# A minibinder against a Sel1 repeat protein from Chryseobacterium

A tyrosine sits just past a short turn between two helices of the target, a Sel1 repeat family protein from Chryseobacterium. The starting design, a 92-residue minibinder with three helices, lay across this ring and the surfaces on either side.

Target sequence: MFSCRTDPKNKDRDEFDAALIKKSSDLQLSGEYEALIELNIEYLKKAAKMGYKEGIGLCYLNMAEVNVSAGNYEKALFFSIKQKKI

Starting binder: DDDEFDQAERVLELFRFAIEYMVREKFDSRGFFARRLRRVQRKFIEKLERAARRVEDDDDTDEEVRKEARDIARFFRAAVKEELDEIEELLD

Here is the predicted structure of the unmutated complex.
């Protein structure tokens, strides 16, 4: 069926997305979380220059996913007693 | 200490920021951003639930700690579920 990407903004955004995905995949496979953050800061600046607000949001989501991947929630669940947040 | 608990709270804050950003910028609620956000939220919950099961299976862990860990995982799951429901409503 149709992938209609005739709008020039959509072409630029597709190229942005493809490049970010490729570079992020390589770093994610190697567990390079700090480098992933740096990459997404770089792409955040690119998205801002392009006016690509969804690209900006994507970079924030990628960095959130790094925090999800890097977190040790077993330890958090074991030692939250001090805080009594429940 | 409780750095790891702060990590989970930080993730919730990042999710809330992402939802507020999506609403503010009027992103398509069925678009790539919203789908990615829901995927990351579900990954977080899956990881928390896996951690809670490991705590419950650990014979060396005090029963009170097991209960508290389960309650905390329940708290975060409820918080994320509320956020996921909010995104689902935006799809309508």
């Amino acid at each position: 069926m149709f992938s209609c990407r005739t709008d020039p903004k959509n072409k630029d955004r597709d190229e942005f997305d493809a490049a970010l995905i490729k570079k992020s995949s390589d770093l994610q496979l190697s567990g390079e979380y700090e480098a992933l953050i740096e990459l997404n800061i770089e792409y955040l600046k690119k998205a801002a220059k392009m006016g690509y607000k969804e690209g900006i949001g994507l970079c924030y989501l990628n960095m959130a996913e790094v925090n999800v991947s890097a977190g040790n929630y077993e330890k958090a669940l074991f030692f939250s007693i001090k805080q009594k947040k429940i | 200490d409780d750095d790891e608990f702060d990590q989970a709270e930080r993730v919730l804050e990042l999710f809330r920021f992402a939802i507020e950003y999506m609403v503010r910028e009027k992103f398509d609620s069925r678009g790539f951003f919203a789908r990615r956000l829901r995927r990351v939220q579900r990954k977080f919950i899956e990881k928390l639930e896996r951690a809670a099961r490991r705590v419950e299976d650990d014979d060396d862990t005090d029963e009170e700690v097991r209960k508290e860990a389960r309650d905390i995982a329940r708290f975060f799951r409820a918080a994320v579920k509320e956020e996921l429901d909010e995104i689902e409503e935006l799809l309508d």

All structures and binding effects here were computed, not measured, and may be mistaken. Each variant carried one or two swaps in the binder and was compared with the template, the best design up to that point.

## Around the target's Asn72 turn

The first variant had arginine in place of Gln7 and glutamate in place of Asp28. Gln7, in the binder's first helix, had hydrogen-bonded to the backbone of the target's Asn72, while Asp28, in a loop, had no steady contact. With both swaps present, the predicted hold tightened greatly, and this became the template.

Arg7 hydrogen-bonded to the target's Asn67 and lay against it and Ala70. The binder's Glu4 picked up the Asn72 backbone while losing its salt bridge to the target's Lys75. Glu28 still made no steady contact, so arginine's reach is the more visible explanation, though the swaps were never separated.

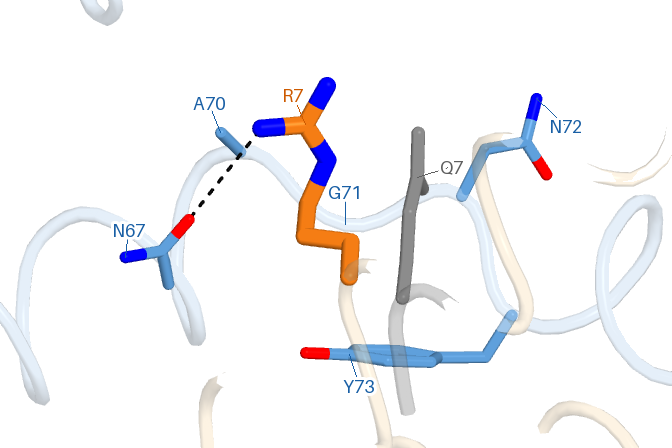
Arginine (orange) in place of Gln7 (gray), with the target's Asn67, Ala70 and Asn72 in blue. Dashes in these pictures mark polar contacts in a single prediction; some don't hold up in repeat predictions, and the text doesn't count them.

Next came methionine in place of Glu4 and glutamate in place of Phe75. Glu4 had rested on the target's Asn72 and Ala76, besides making its hydrogen bond; Phe75, in the third helix, had no steady partner on the target. The computed verdict was detrimental, and the template stayed. Met4 kept the packing but lost the hydrogen bond. That may have mattered, or replacing an aromatic ring with a charge may have unsettled the binder itself.

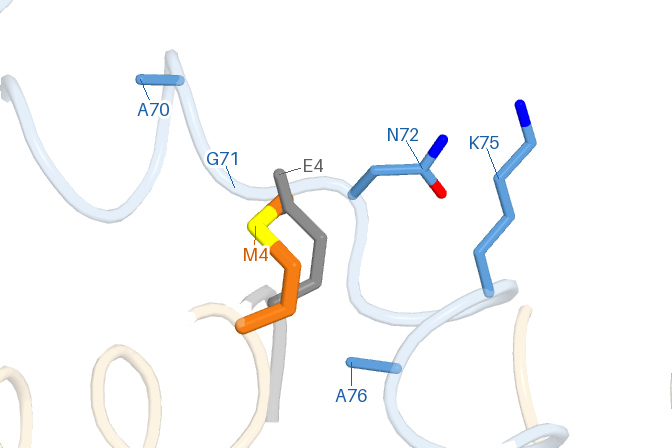
Methionine in place of Glu4, near the target's Asn72, Lys75 and Ala76.

## The helical faces from Tyr60 to Leu77 of the target

In the second helix, one variant put lysine in place of Val40 and phenylalanine in place of Lys47. Val40 had leaned on the target's Glu65, while Lys47 had touched its Tyr73 and hydrogen-bonded to the backbone of its Val68 and Ser69. Binding was predicted to be far weaker, and both swaps were dropped. No reliable complex emerged, leaving no new contacts to read. A long, charged lysine may have fitted poorly where the compact valine had been, but that is a guess.

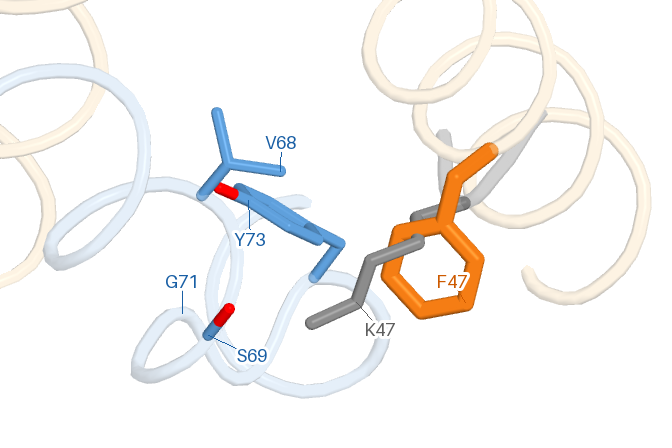
Phenylalanine in place of Lys47, overlaid on the template's pose by the target's Val68, Ser69 and Tyr73.

Back in the first helix, isoleucine in place of Phe17 came with leucine in place of Tyr21. Both rings had touched the target's Tyr60, and Tyr21 had also reached its Lys53 and Ile56. For this binder, the pair helped predicted binding and entered the template.

Ile17 and Leu21 each touched only Tyr60, while the backbone of the binder's Ser29 gained a hydrogen bond to the target's Glu54. Smaller aliphatic side chains perhaps fitted more easily around the tyrosine and let the neighbouring loop settle.

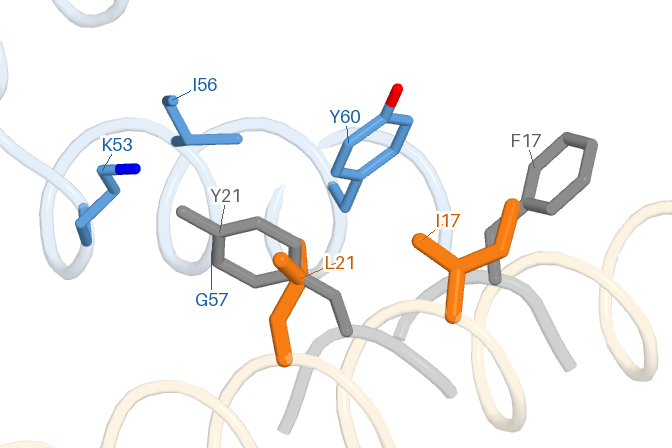
Isoleucine in place of Phe17 and leucine in place of Tyr21, by the target's Lys53, Ile56 and Tyr60.

Leucine in place of Ala69 was tried alone, at a third-helix position that had rested against the target's Leu77. With it, the modelled grip loosened drastically, and the alanine was kept. The binder had no dependable placement on the target. Leucine would suit a leucine partner chemically, so lack of room is the likelier explanation.

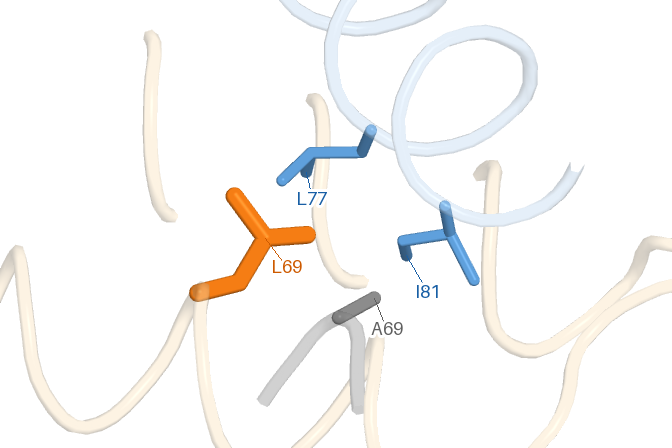
Leucine in place of Ala69, overlaid on the template's pose near the target's Leu77 and Ile81.

Another single swap put leucine in place of Ala51, which had sat in the second helix against the target's Tyr73 and Glu74. It was computed to be harmful and was not kept. Leu51 touched Glu74 and Leu77 but no longer Tyr73, and the binder's Leu48 also lost that ring. The extra bulk probably propped the helix away from the tyrosine.

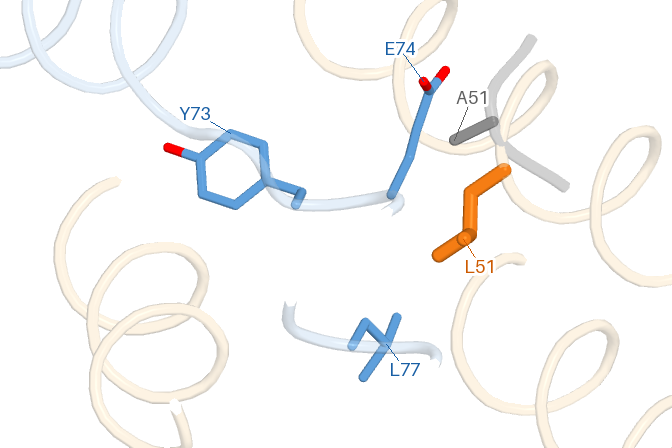
Leucine in place of Ala51, with the target's Tyr73, Glu74 and Leu77.

## The two ends of the site

Valine in place of Ile17 was paired with lysine in place of Glu28. Ile17 had touched the target's Tyr60, and Glu28 by now hydrogen-bonded through its backbone to the target's Glu54. Expected binding was on par with the template, which was retained. Both contacts survived. A backbone bond need not depend on the side chain, which may explain why reversing the charge made so little apparent difference.

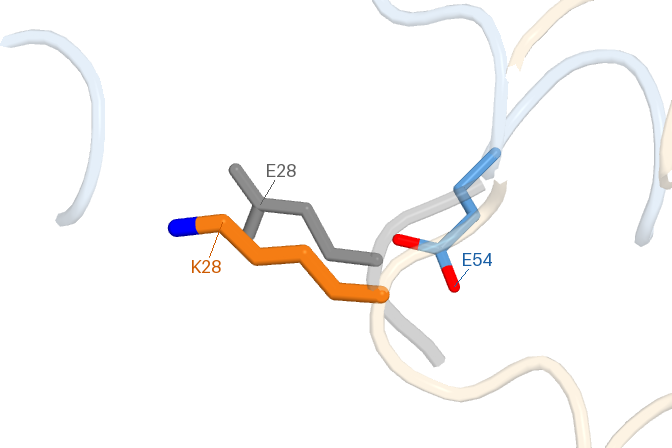
Lysine in place of Glu28, beside the target's Glu54.

The next variant had leucine in place of Glu4 and leucine in place of Phe15. Glu4 had engaged the target's Asn72 and Ala76, and Phe15 its Ala64. The pair was binding-neutral in the prediction and was set aside.

Leu15 still met Ala64, whereas Leu4 shifted onto the target's Tyr73, Ala76 and Leu77, with a backbone hydrogen bond to its Ser80. The binder's Arg10 took over the bond to the target's Asn67 from Arg7. The helix seems to have exchanged one workable set of contacts for another.

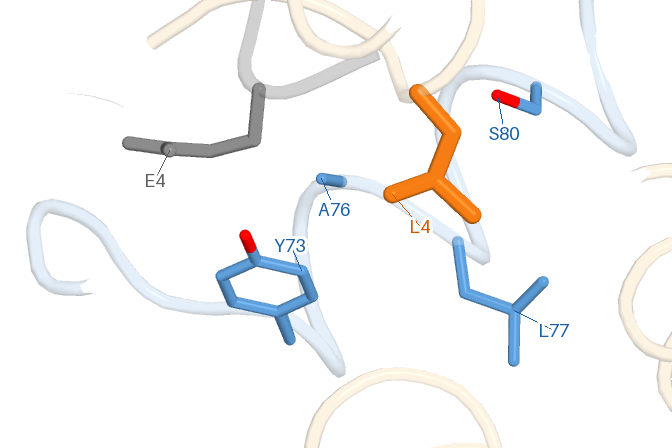
Leucine in place of Glu4, with the old binder overlaid on the new pose by the target's Tyr73, Ala76, Leu77 and Ser80.

## The target's Tyr73 patch and Lys53 edge

Valine in place of Leu48 came with histidine in place of Arg54. In the second helix, Leu48 had pressed on the target's Tyr73, and Arg54 had formed a salt bridge with its Glu74. With these swaps, the predicted hold stayed about the same, so the template stood. Val48 only grazed Tyr73 and Leu77, and His54 touched Glu74 without the bridge. Apparently neither the full leucine contact nor the ion pair was essential.

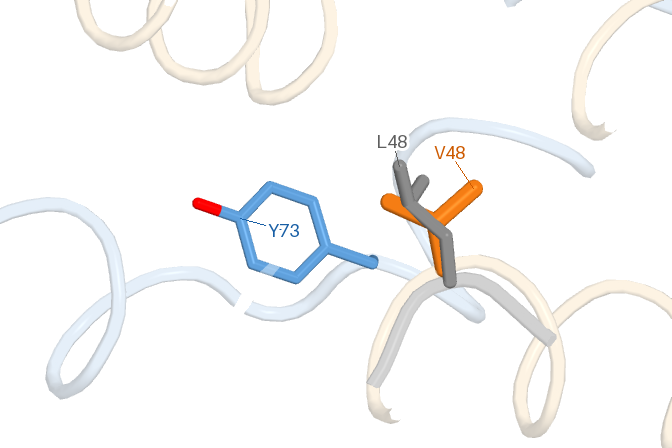
Valine in place of Leu48, next to the target's Tyr73.

Another variant put glutamine in place of Glu25, which had lain against the target's Lys53, and alanine in place of Leu48, the neighbour of the target's Tyr73. The computed verdict was severely detrimental, and neither swap was kept. No convincing bound arrangement was found. Alanine may have left a cavity that valine could still partly fill, or the lost negative charge beside Lys53 may have mattered.

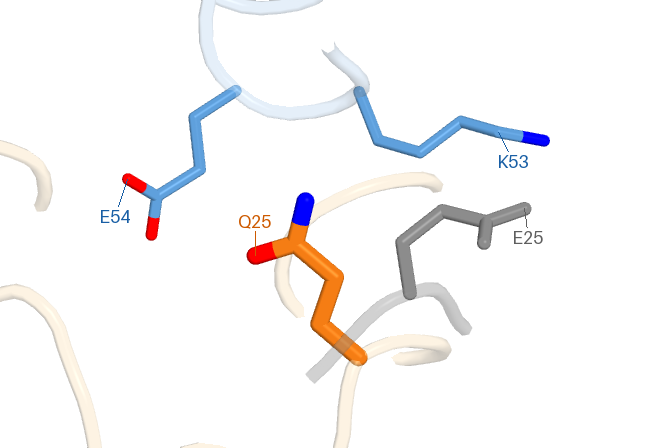
Glutamine in place of Glu25, overlaid on the template's pose by the target's Lys53 and Glu54.

Threonine in place of Val40 was then combined with lysine in place of Ala51. The valine had touched the target's Glu65, the alanine its Tyr73 and Glu74. This variant was expected to bind much more weakly and was discarded. Its position on the target was too uncertain to interpret. Crowding at 51 would agree with the leucine result, although threonine also put a hydroxyl into a previously nonpolar spot.

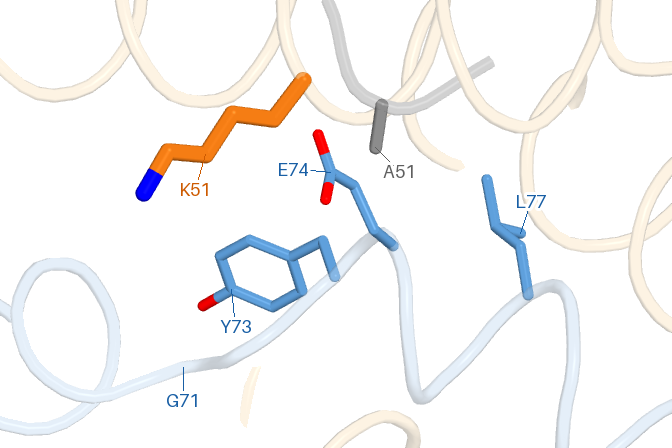
Lysine in place of Ala51, overlaid on the template's pose among the target's Tyr73, Glu74 and Leu77.

Methionine in place of Glu4 returned, now with tyrosine in place of Lys47. Glu4 had held the target's Asn72 and Ala76; Lys47 had touched its Val68 and Tyr73 and bonded to the backbone of its Val68, Ser69 and Gly71. Together they left predicted binding about level, and the template remained.

Met4 moved onto the target's Tyr73, Ala76 and Leu77, much as leucine had, and the binder's Arg7 let go of the target's Asn67. Tyr47 kept the lysine's packing without its hydrogen bonds. Gains and losses may have cancelled.

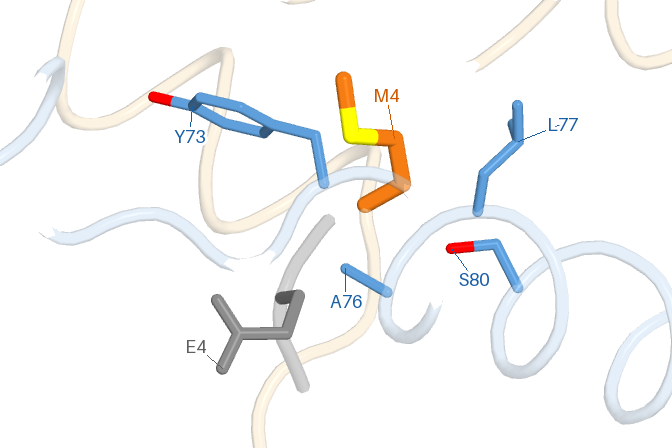
Methionine in place of Glu4, with the old binder overlaid on the new pose by the target's Tyr73, Ala76 and Leu77.

Arginine in place of Lys47, at that same turn, was tried with aspartate in place of Glu64, a third-helix residue that had just brushed the target's Lys85. The modelled hold was essentially unchanged, and neither was adopted. Arg47 reproduced the backbone hydrogen bonds and still touched the target's Tyr73, while Asp64 had no steady contact. One hydrogen-bond donor had evidently stood in for another.

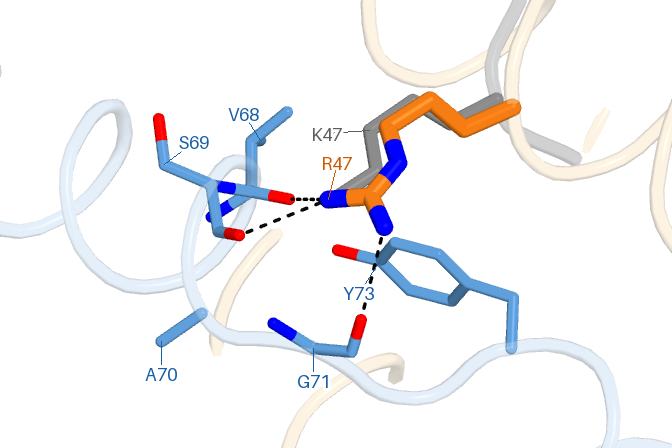
Arginine in place of Lys47, by the target's Val68, Ser69, Gly71 and Tyr73.

## The binder's loops and the target's central turn

Two loop residues changed together, with asparagine in place of Phe27 and leucine in place of Thr61. Phe27 had covered the target's Lys53, Glu54 and Gly57, and Thr61 had touched its Phe78. The computed effect was strongly unfavorable, and the template was kept. No trustworthy complex resulted. Glycine leaves a flat opening on a helix that a ring can cover, and a small amide probably could not, though Leu61 may share the blame.

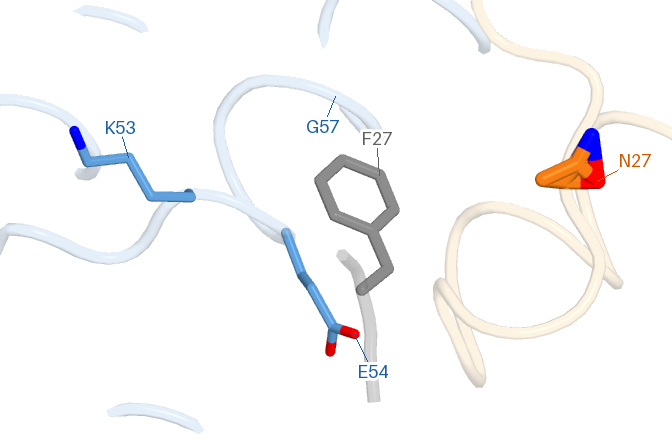
Asparagine in place of Phe27, overlaid on the template's pose at the target's Lys53, Glu54 and Gly57.

Histidine in place of Phe27, over the same patch, came with tryptophan in place of Ala52, which had only skimmed the target's Leu77. Predicted binding fell far below the template's, and both were rejected. Again the docking was uncertain. Histidine is smaller and more polar than phenylalanine, but the bulky tryptophan could equally have crowded the second helix.

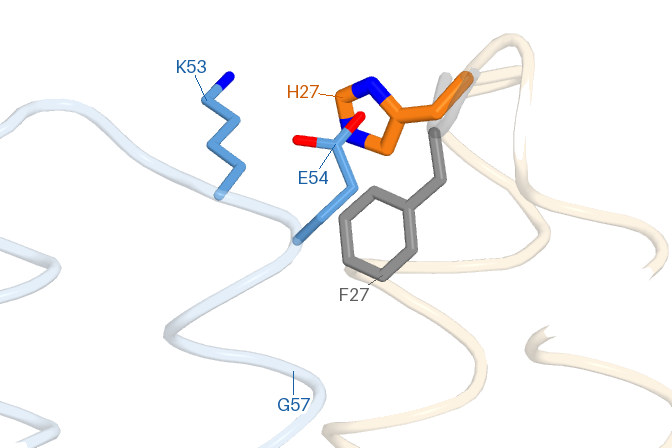
Histidine in place of Phe27, with the target's Lys53, Glu54 and Gly57.

Tyrosine in place of Lys47 was then tried alone, replacing the residue that bonded to the turn's backbone and touched the target's Val68 and Tyr73. For this binder, it improved predicted binding and joined the template.

Tyr47 lay against Val68 and Tyr73 without those hydrogen bonds. The binder's Lys43 traded the target's Ser69 for a salt bridge with its Glu65, and the binder's Asp1 gained a backbone bond to the target's Lys75. A broad ring plausibly suited this nonpolar patch better than a flexible lysine. In hindsight, Met4 may have masked the benefit, and Lys40 became the stronger suspect in the variant that carried Phe47.

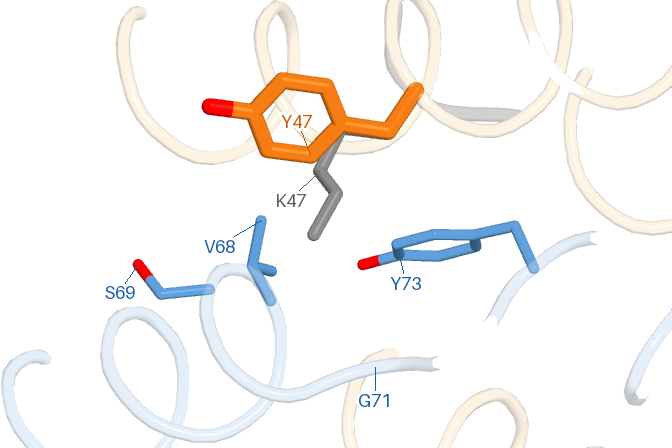
Tyrosine in place of Lys47, by the target's Val68, Ser69, Gly71 and Tyr73.

Asparagine in place of Ser29 was paired with valine in place of the binder's Ala73. Ser29 had bonded through its backbone to the target's Glu54, and Ala73 had made slight contact with its Leu77. With both present, the predicted hold loosened, so the template stayed. Asn29 touched Glu54 without the hydrogen bond, the binder's Glu28 sat close to that like charge, and Val73 still only grazed Leu77. A shifted loop is a reasonable explanation, though valine cannot be excluded.

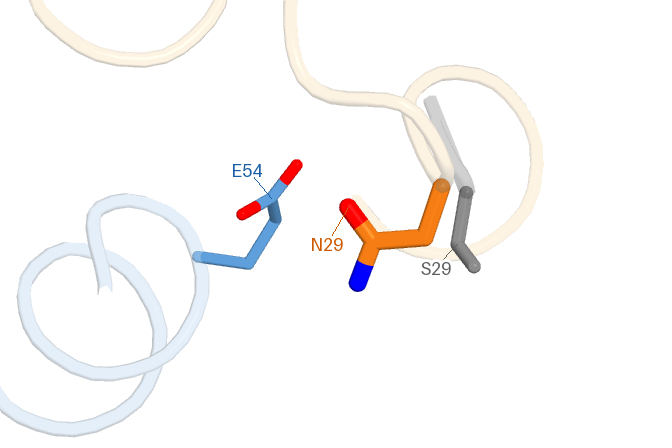
Asparagine in place of Ser29, beside the target's Glu54.

## What the target wants

The best design carried Arg7, Ile17, Leu21, Glu28 and Tyr47. Its modelled interface was confident, and it was predicted to bind far better than the start.

Final binder: DDDEFDRAERVLELFRIAIELMVREKFESRGFFARRLRRVQRKFIEYLERAARRVEDDDDTDEEVRKEARDIARFFRAAVKEELDEIEELLD

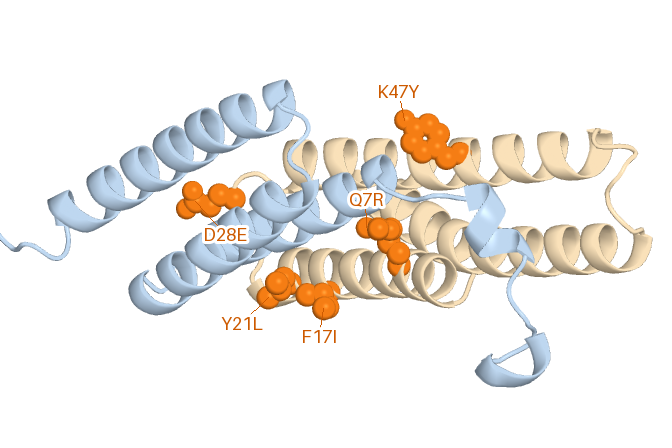
The final complex, with the target pale blue, the binder pale orange and the side chains changed from the start as orange spheres.

The predictions favored nonpolar cover for the target's Val68 and Tyr73, supplied by the binder's Val40, Phe44, Tyr47 and Leu48, with tyrosine at 47 the one gain isolated to a single swap. They favored aliphatic residues at binder positions 17 and 21 against the target's Tyr60, and keeping Phe27 over its Gly57. The binder's Phe33 and Leu37 covered the target's Leu61, though neither was varied.

Among polar contacts, the best model placed the binder's Arg7 at the target's Asn67, basic residues at 36, 39 and 43 around its Glu65, and the loop backbone at its Glu54. Changes at binder positions 15, 28, 54 and 64 were tolerated in the pairs tried.

The clearest thing to avoid was added bulk at the binder's Ala51 and Ala69, where leucine alone weakened predicted binding. Polar replacements for Phe27 or Val40, and alanine at 48, also look risky, although each came with a second swap.